Student: A glutamine on one of the target's helices touches the starting binder's first loop, second helix and tail. The target is an SRPBCC family protein from the Terrabacteria group.

Target: MVNYKISMDINKPINEVVSLYTNLGRMTEWEPGLKEIIETKGKLFNTGSEGVLVFHYQNQEMRMKTFVESNQLPKQITIIYEMMGTWNRCVNNFKQVNAITVWEMNVEFRFSKPTETPKEKFIEQTTSGMKLFKAFVEQN

Starting binder: GIEEMLKLAKFLIKMLKLILASGVKGGWLPLIIIDIIKAIFSDVENYPDKEEYEKNKGILEEYKKEFNEVEKKILESS

Predicted structure:
């Protein structure tokens, strides 16, 4: 099990940030490799809803299950991701400070077997992914 | 069986190579795939049927070498 927190400022108001974070039609613009999001239970991102994220790299497809554990937006949304026995819980906290949004992601990974990958690598990769969303939002 | 496990590991190694070749950086997906591959290798190495393990040991070592090369590039590029 690996746990960590990452905090990042986004130079946009909270409602704009949250609106884009949950915009299904635009997730493919900032999530690398994502081709499609399929709703499998309820409507994303309502609490208790489920979906499948479909990733493509060339002609190959990978699928990741997603489940919205709790939606308390604009302040917080908790999303669980699962693929092949690896489980990931992301608690996303948003707070408006003047004209910007402070975004904190609290991440918990659970693996089918103990991981040998250092925590620092998970932090680096998660930070890189968060920077992609930040850049997307800040580009207008 | 071991053959199916190794087929899945090979596919996942291919996916890592495709992710690396895409030039896209960011996100934790490659790290998940890396850990899944390592779990598969562990399951093969601890497979109860030792004759089946010995029959596939060569392929396992080939895939581990291929995986180590791509893992290094993924972890260094992040």
């Amino acid at each position: 099990m690996v746990n960590y927190k990452i905090s990042m400022d986004i130079n946009k108001p909270i409602n704009e940030v949250v609106s884009l974070y949950t915009n299904l039609g635009r997730m493919t613009e900032w999530e690398p490799g994502l081709k499609e999001i399929i709703e499998t239970k309820g409507k994303l991102f309502n609490t208790g809803s489920e979906g499948v994220l479909v990733f493509h790299y060339q002609n190959q497809e990978m699928r990741m299950k997603t489940f919205v554990e709790s939606n308390q937006l604009p302040k917080q949304i908790t999303i669980i991701y699962e693929m092949m026995g690896t489980w990931n819980r992301c608690v996303n906290n948003f707070k408006q400070v003047n004209a910007i949004t402070v975004w904190e992601m609290n991440v918990e990974f659970r693996f089918s077997k103990p991981t040998e990958t250092p925590k620092e690598k998970f932090i680096e990769q998660t930070t890189s992914g968060m920077k992609l969303f930040k850049a997307f939002v800040e580009q207008n | 069986g071991i053959e199916e496990m190794l087929k899945l590991a090979k596919f996942l190694i291919k996916m890592l190579k495709l992710i690396l070749a895409s030039g896209v950086k960011g996100g934790w997906l490659p790290l998940i795939i890396i850990d899944i591959i390592k779990a598969i290798f562990s399951d093969v190495e601890n497979y109860p049927d030792k004759e089946e393990y010995e029959k596939n040991k060569g392929i396992l070592e080939e895939y581990k070498k291929e995986f180590n090369e791509v893992e290094k590039k993924i972890l260094e590029s992040s």

Tutor: That is the target's Gln125. Every structure and outcome here is a computed prediction, with no laboratory measurement behind it. Mutations are always in the binder, and the partners we name for them are the target's.

Student: Leu31 rests against Lys121, Phe122 and Gln125, and Ala39 against Lys113. How does Leu31Thr+Ala39Gln stack up against the starting design?

Tutor: Behind it in predicted binding. Gln39 hydrogen-bonds to Lys113's backbone, but Thr31 keeps only Gln125. Lost hydrophobic packing may outweigh the new bond.

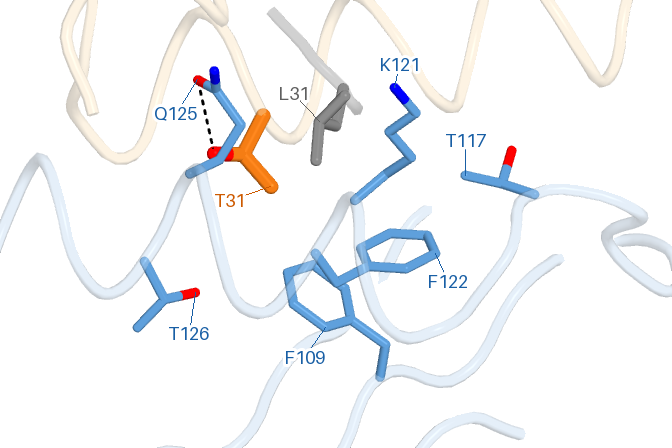
Leu31Thr near Lys121, Phe122 and Gln125, with the old side chain gray, the new one orange and target residues blue. In every panel, a dashed line is a polar contact in that particular model; the text goes by what most predictions agree on, which may be fewer bonds.

Student: Leu18 touches Gln58 and Gln60, while Leu75 contacts Lys121 and bonds to it through the backbone. Could Leu18Ile+Leu75Val cost some grip?

Tutor: Yes, the predicted grip loosens. Ile18 adds Tyr57, but backbone hydrogen bonds to Lys121 and Gln125 disappear. These branched side chains may shift the binder's seating.

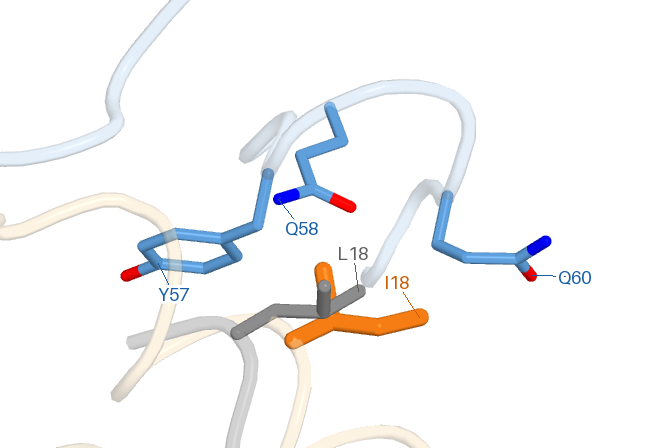
Leu18Ile beside Tyr57, Gln58 and Gln60.

Student: Lys14 leans on Gln60. Does Lys14His improve or worsen binding?

Tutor: Neither; it is predicted to be neutral. Histidine hardly reaches Gln60, suggesting that contact matters little.

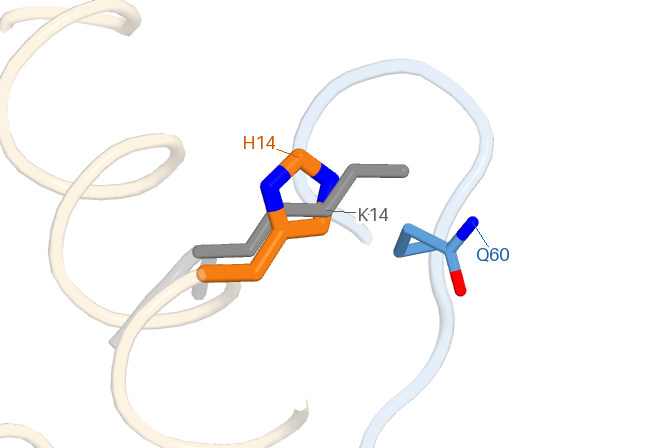
Lys14His near Gln60.

Student: Leu12 touches Met84, and Leu29 touches Phe55, Tyr57 and Met83. How does Leu12Asn+Leu29Asn compare?

Tutor: It is predicted to come out ahead and becomes the running best. Asn12 only grazes Met84, while Asn29 keeps Met83 and hydrogen-bonds to Tyr57. An amide suits tyrosine's hydroxyl, though neither mutation is tested alone.

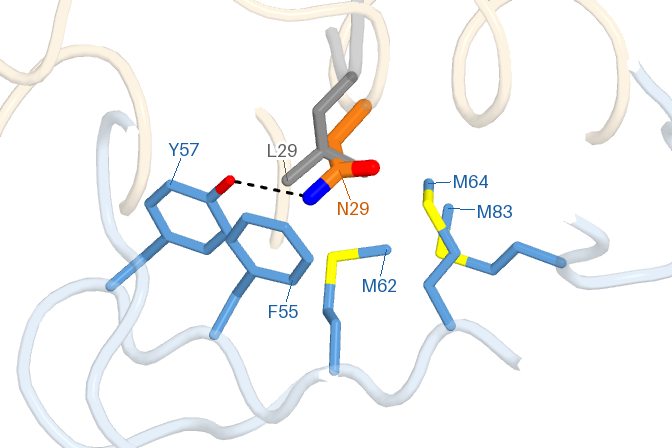
Leu29Asn among Phe55, Tyr57 and Met83.

Student: Pro30, early in the second helix, has no steady partner. Could Pro30Asp weaken the hold?

Tutor: No, the modelled hold tightens greatly, and we carry it forward. Asp30 hydrogen-bonds to Gln125, and the backbones of binder residues Ile74 and Ser77 bond to Lys121. The carboxylate plausibly anchors the binder against that target helix.

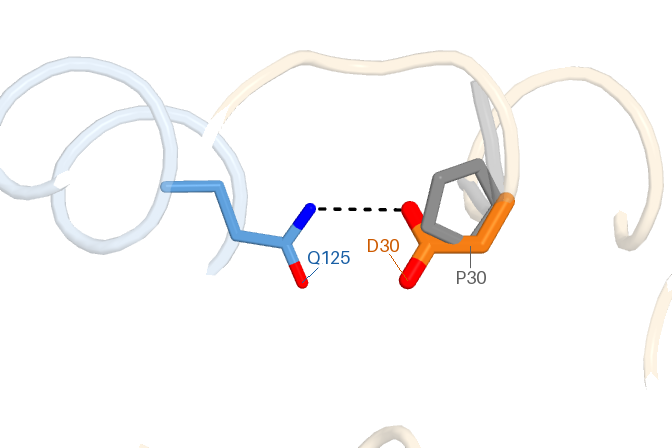
Pro30Asp beside Gln125.

Student: Ile19 sits against Tyr57, and Ile32 against Met83 and Thr86. Does Ile19Val+Ile32Phe help or hurt?

Tutor: It hurts predicted binding badly, and no reliable arrangement of the complex emerges. Phenylalanine may be too bulky there, but that is a guess.

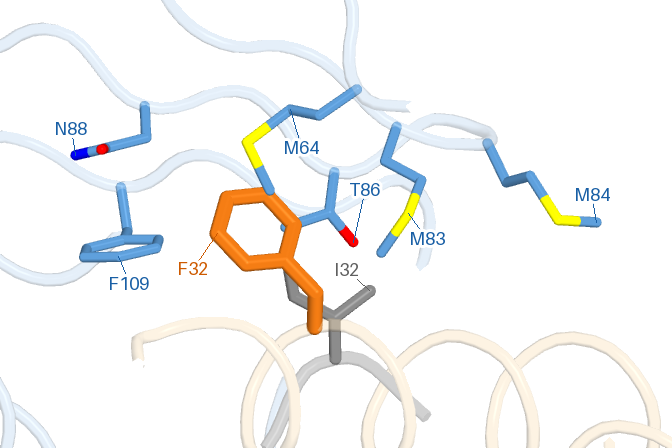
Ile32Phe with Met83, Thr86 and Phe109.

Student: Ile34 just brushes Thr117. Where does Ile34Phe stand against the running best?

Tutor: Far behind, by prediction. The ring hardly touches Thr117 either, yet the binder loses Lys38's salt bridge to Glu116 and backbone bonds to Lys121. Its own contacts don't explain this; the effect may be indirect.

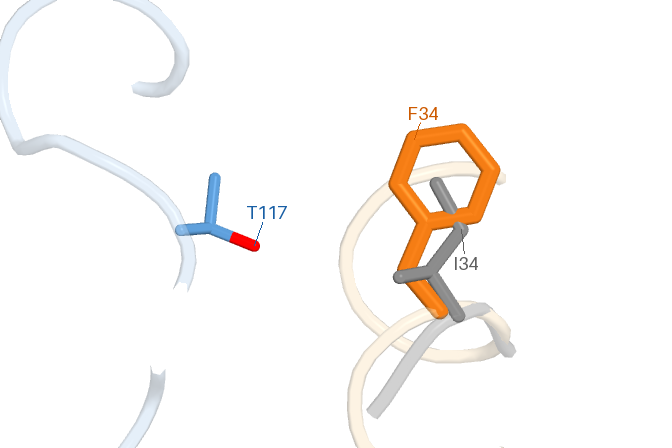
Ile34Phe near Thr117.

Student: Met15 lies against Gln60 and Met62, and Ile32 against Met83 and Thr86. Could Met15Ile+Ile32Val cost grip?

Tutor: Yes, the computed grip loosens. Val32 adds Met84, but Ile15 loses Met62, and the binder's Trp28 loses its bond to Thr126. The altered packing may displace the loop.

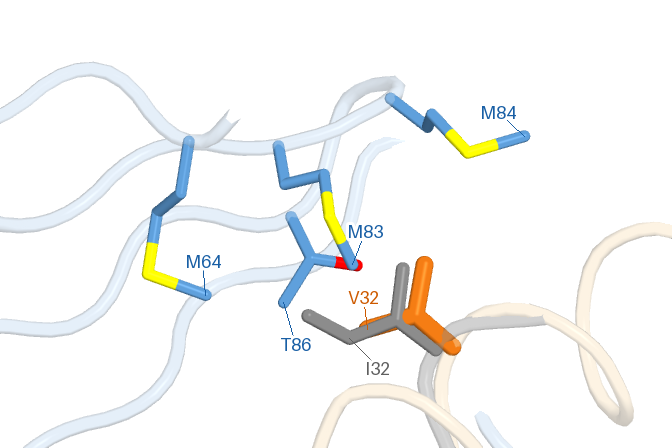
Ile32Val among Met83, Met84 and Thr86.

Student: Asp35 hydrogen-bonds to Thr115. Is Asp35Asn better or worse for binding?

Tutor: Neither, in the prediction. Asn35 keeps that bond, adds one to Thr117 and touches Phe111, but packing lost elsewhere may offset this.

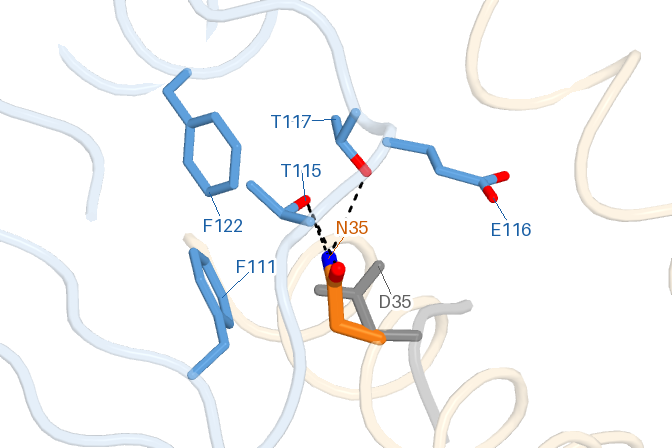
Asp35Asn beside Phe111, Thr115 and Thr117.

Student: In the loop, Val24 touches Pro32 and Tyr57. Trp28 bonds to Tyr4 and Thr126 and nestles against Asn88, Cys90 and Phe109. How does Val24Lys+Trp28Asn stack up?

Tutor: Roughly level in predicted binding, so the running best stays. Lys24 touches Pro32 and Gly33. Asn28 keeps the Thr126 bond and meets Phe109 and Phe122, so the large ring seems dispensable.

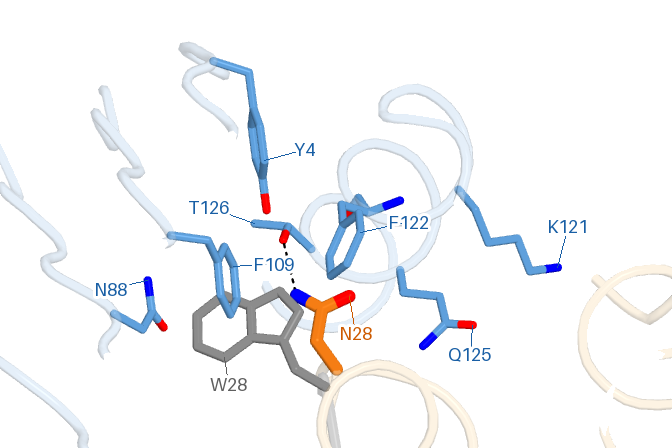
Trp28Asn among Phe109, Phe122 and Thr126.

Student: Ile19 contacts Tyr57, and Asp30 bonds to Gln125. Could Ile19Val+Asp30Glu loosen the grip?

Tutor: Yes, it is expected to. Both contacts survive, but the binder's Ile74 loses its backbone bond to Lys121. Glutamate's extra length might change the spacing, though valine could also be responsible.

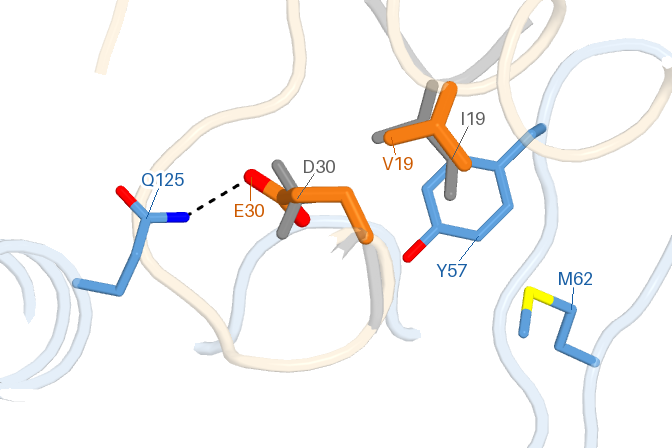
Ile19Val and Asp30Glu with Tyr57 and Gln125.

Student: Leu31 still rests on Lys121, Phe122 and Gln125. Does Leu31Thr alone improve or worsen binding?

Tutor: It worsens predicted binding sharply, leaving no trustworthy placement of the binder. Small, polar threonine probably cannot replace leucine against Phe122's ring and Lys121's hydrocarbon stem, which fits the first step too.

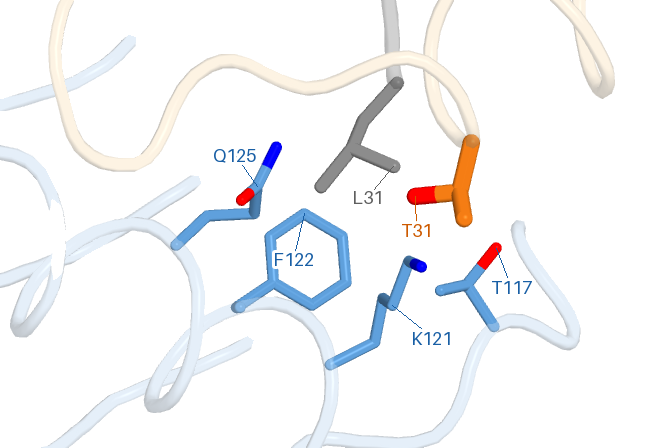
Leu31Thr with Lys121, Phe122 and Gln125.

Student: Asp30 bonds to Gln125, and Ile32 touches Met83 and Thr86. How does Asp30Gly+Ile32Leu compare?

Tutor: Far behind in the modelling. Leu32 keeps its partners and adds Phe109, but Gly30 makes no lasting contact. Losing the Gln125 bond is the likelier cause, and glycine also tends to destabilize helices.

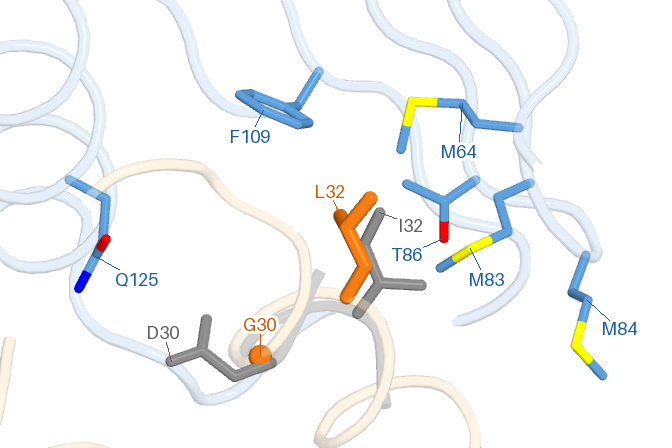
Asp30Gly and Ile32Leu with Gln125, Met83, Thr86 and Phe109.

Student: Gly26 skims Pro32, Gln125, Ser128 and Gly129. Asn29 bonds to Tyr57 and touches Met62 and Met83. Could Gly26Arg+Asn29Gly cost grip?

Tutor: Yes, a great deal of predicted grip. Arg26 makes only glancing contacts, the Tyr57 bond vanishes, and the binder's Gly27 loses its backbone bond to Gln125. Either the missing amide or a reshaped loop could be responsible.

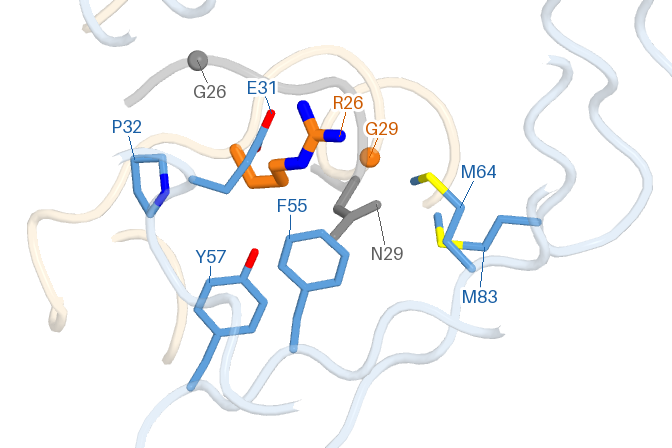
Gly26Arg and Asn29Gly near Pro32, Tyr57 and Met83, with the old binder laid onto the new pose.

Student: Leu18 touches Gln58 and Gln60, and Ile36 touches Met84. Does Leu18Lys+Ile36Trp help or hurt?

Tutor: Neither; it looks neutral in the prediction. Lys18 adds Tyr57 and hydrogen-bonds to Gln60, while Trp36 stays on Met84. Both spots seem to have room for longer side chains.

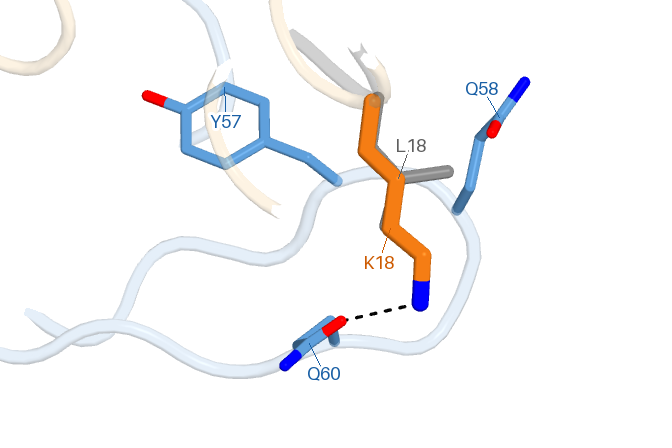
Leu18Lys beside Tyr57, Gln58 and Gln60.

Student: Asp43 forms a salt bridge with Lys113, and Ser77's backbone bonds to Lys121. How does Asp43Asn+Ser77Phe stack up?

Tutor: It is predicted to fall behind. Asn43 offers Lys113 only an uncharged hydrogen bond, and Phe77 finds no steady partner. Either loss could matter.

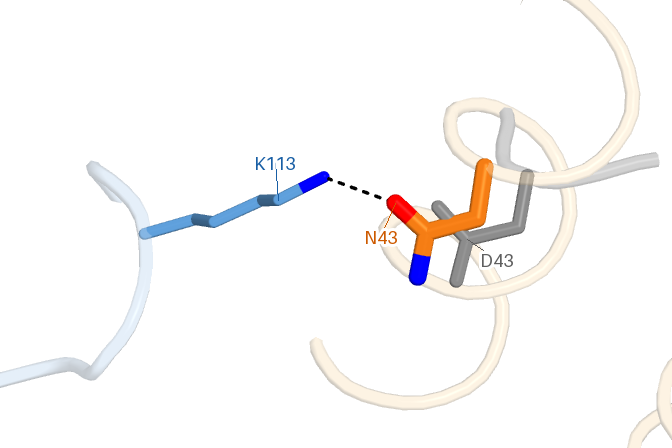
Asp43Asn beside Lys113.

Student: Trp28 still bonds to Tyr4 and Thr126, and Asp35 to Thr115. Could Trp28Asn+Asp35Asn weaken the hold?

Tutor: No, the predicted hold tightens, making this the running best. Asn28 bonds to Thr126 and meets Phe109 and Phe122. Asn35 bonds to Thr115 and Thr117 and touches Phe111, while the binder's Ile32 gains Phe109. Both mutations appeared in neutral steps earlier, so the benefit may need the combination.

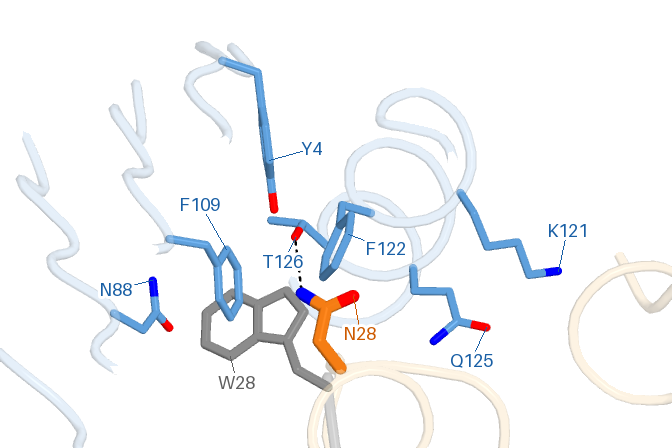
Trp28Asn beside Phe109, Phe122 and Thr126.

Student: Met15 contacts Gln60 and Met62, and Ser77's backbone holds Lys121. Does Met15Leu+Ser77Glu improve or worsen binding?

Tutor: Neither, as predicted, so it isn't kept. Those contacts all persist, probably because leucine packs like methionine and the backbone bond needs no serine.

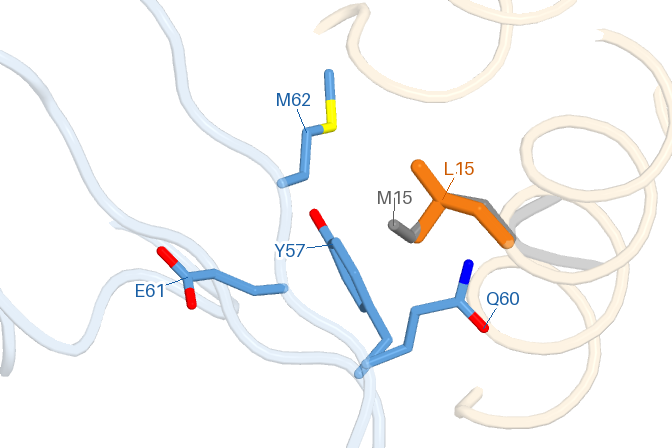
Met15Leu near Gln60 and Met62.

Student: Which design is best overall?

Tutor: The one carrying Leu12Asn+Trp28Asn+Leu29Asn+Pro30Asp+Asp35Asn. It is predicted to bind far better than the start, with a confidently modelled interface.

Final binder: GIEEMLKLAKFNIKMLKLILASGVKGGNNDLIIINIIKAIFSDVENYPDKEEYEKNKGILEEYKKEFNEVEKKILESS

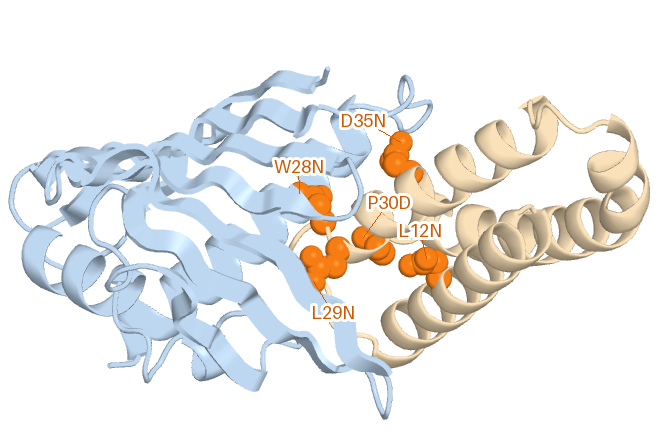
The whole final complex, with the target pale blue, the binder pale orange and side chains that differ from the start as orange spheres.

Student: What does this target want from a binder?

Tutor: The predictions favor an interface centered on the binder's second helix and the loop before it. The clearest preferences are aspartate at 30 for the target's Gln125 and leucine at 31 against its Lys121 and Phe122. They also favor asparagines at 28, 29 and 35, bonding to the target's threonines and Tyr57, though those gains came from paired mutations.

Around that core, they favor keeping isoleucine at 32 against the target's Thr86 and Phe109, an acid at 43 for its Lys113, and backbone bonds to its Gln125 and Lys121. Binder positions 14, 18 and 36 tolerate some change.

They argue against threonine at 31 and phenylalanine at 34. With less certainty, because the mutations came in pairs, they also disfavor phenylalanine at 32, arginine at 26 and glycine at 29 or 30.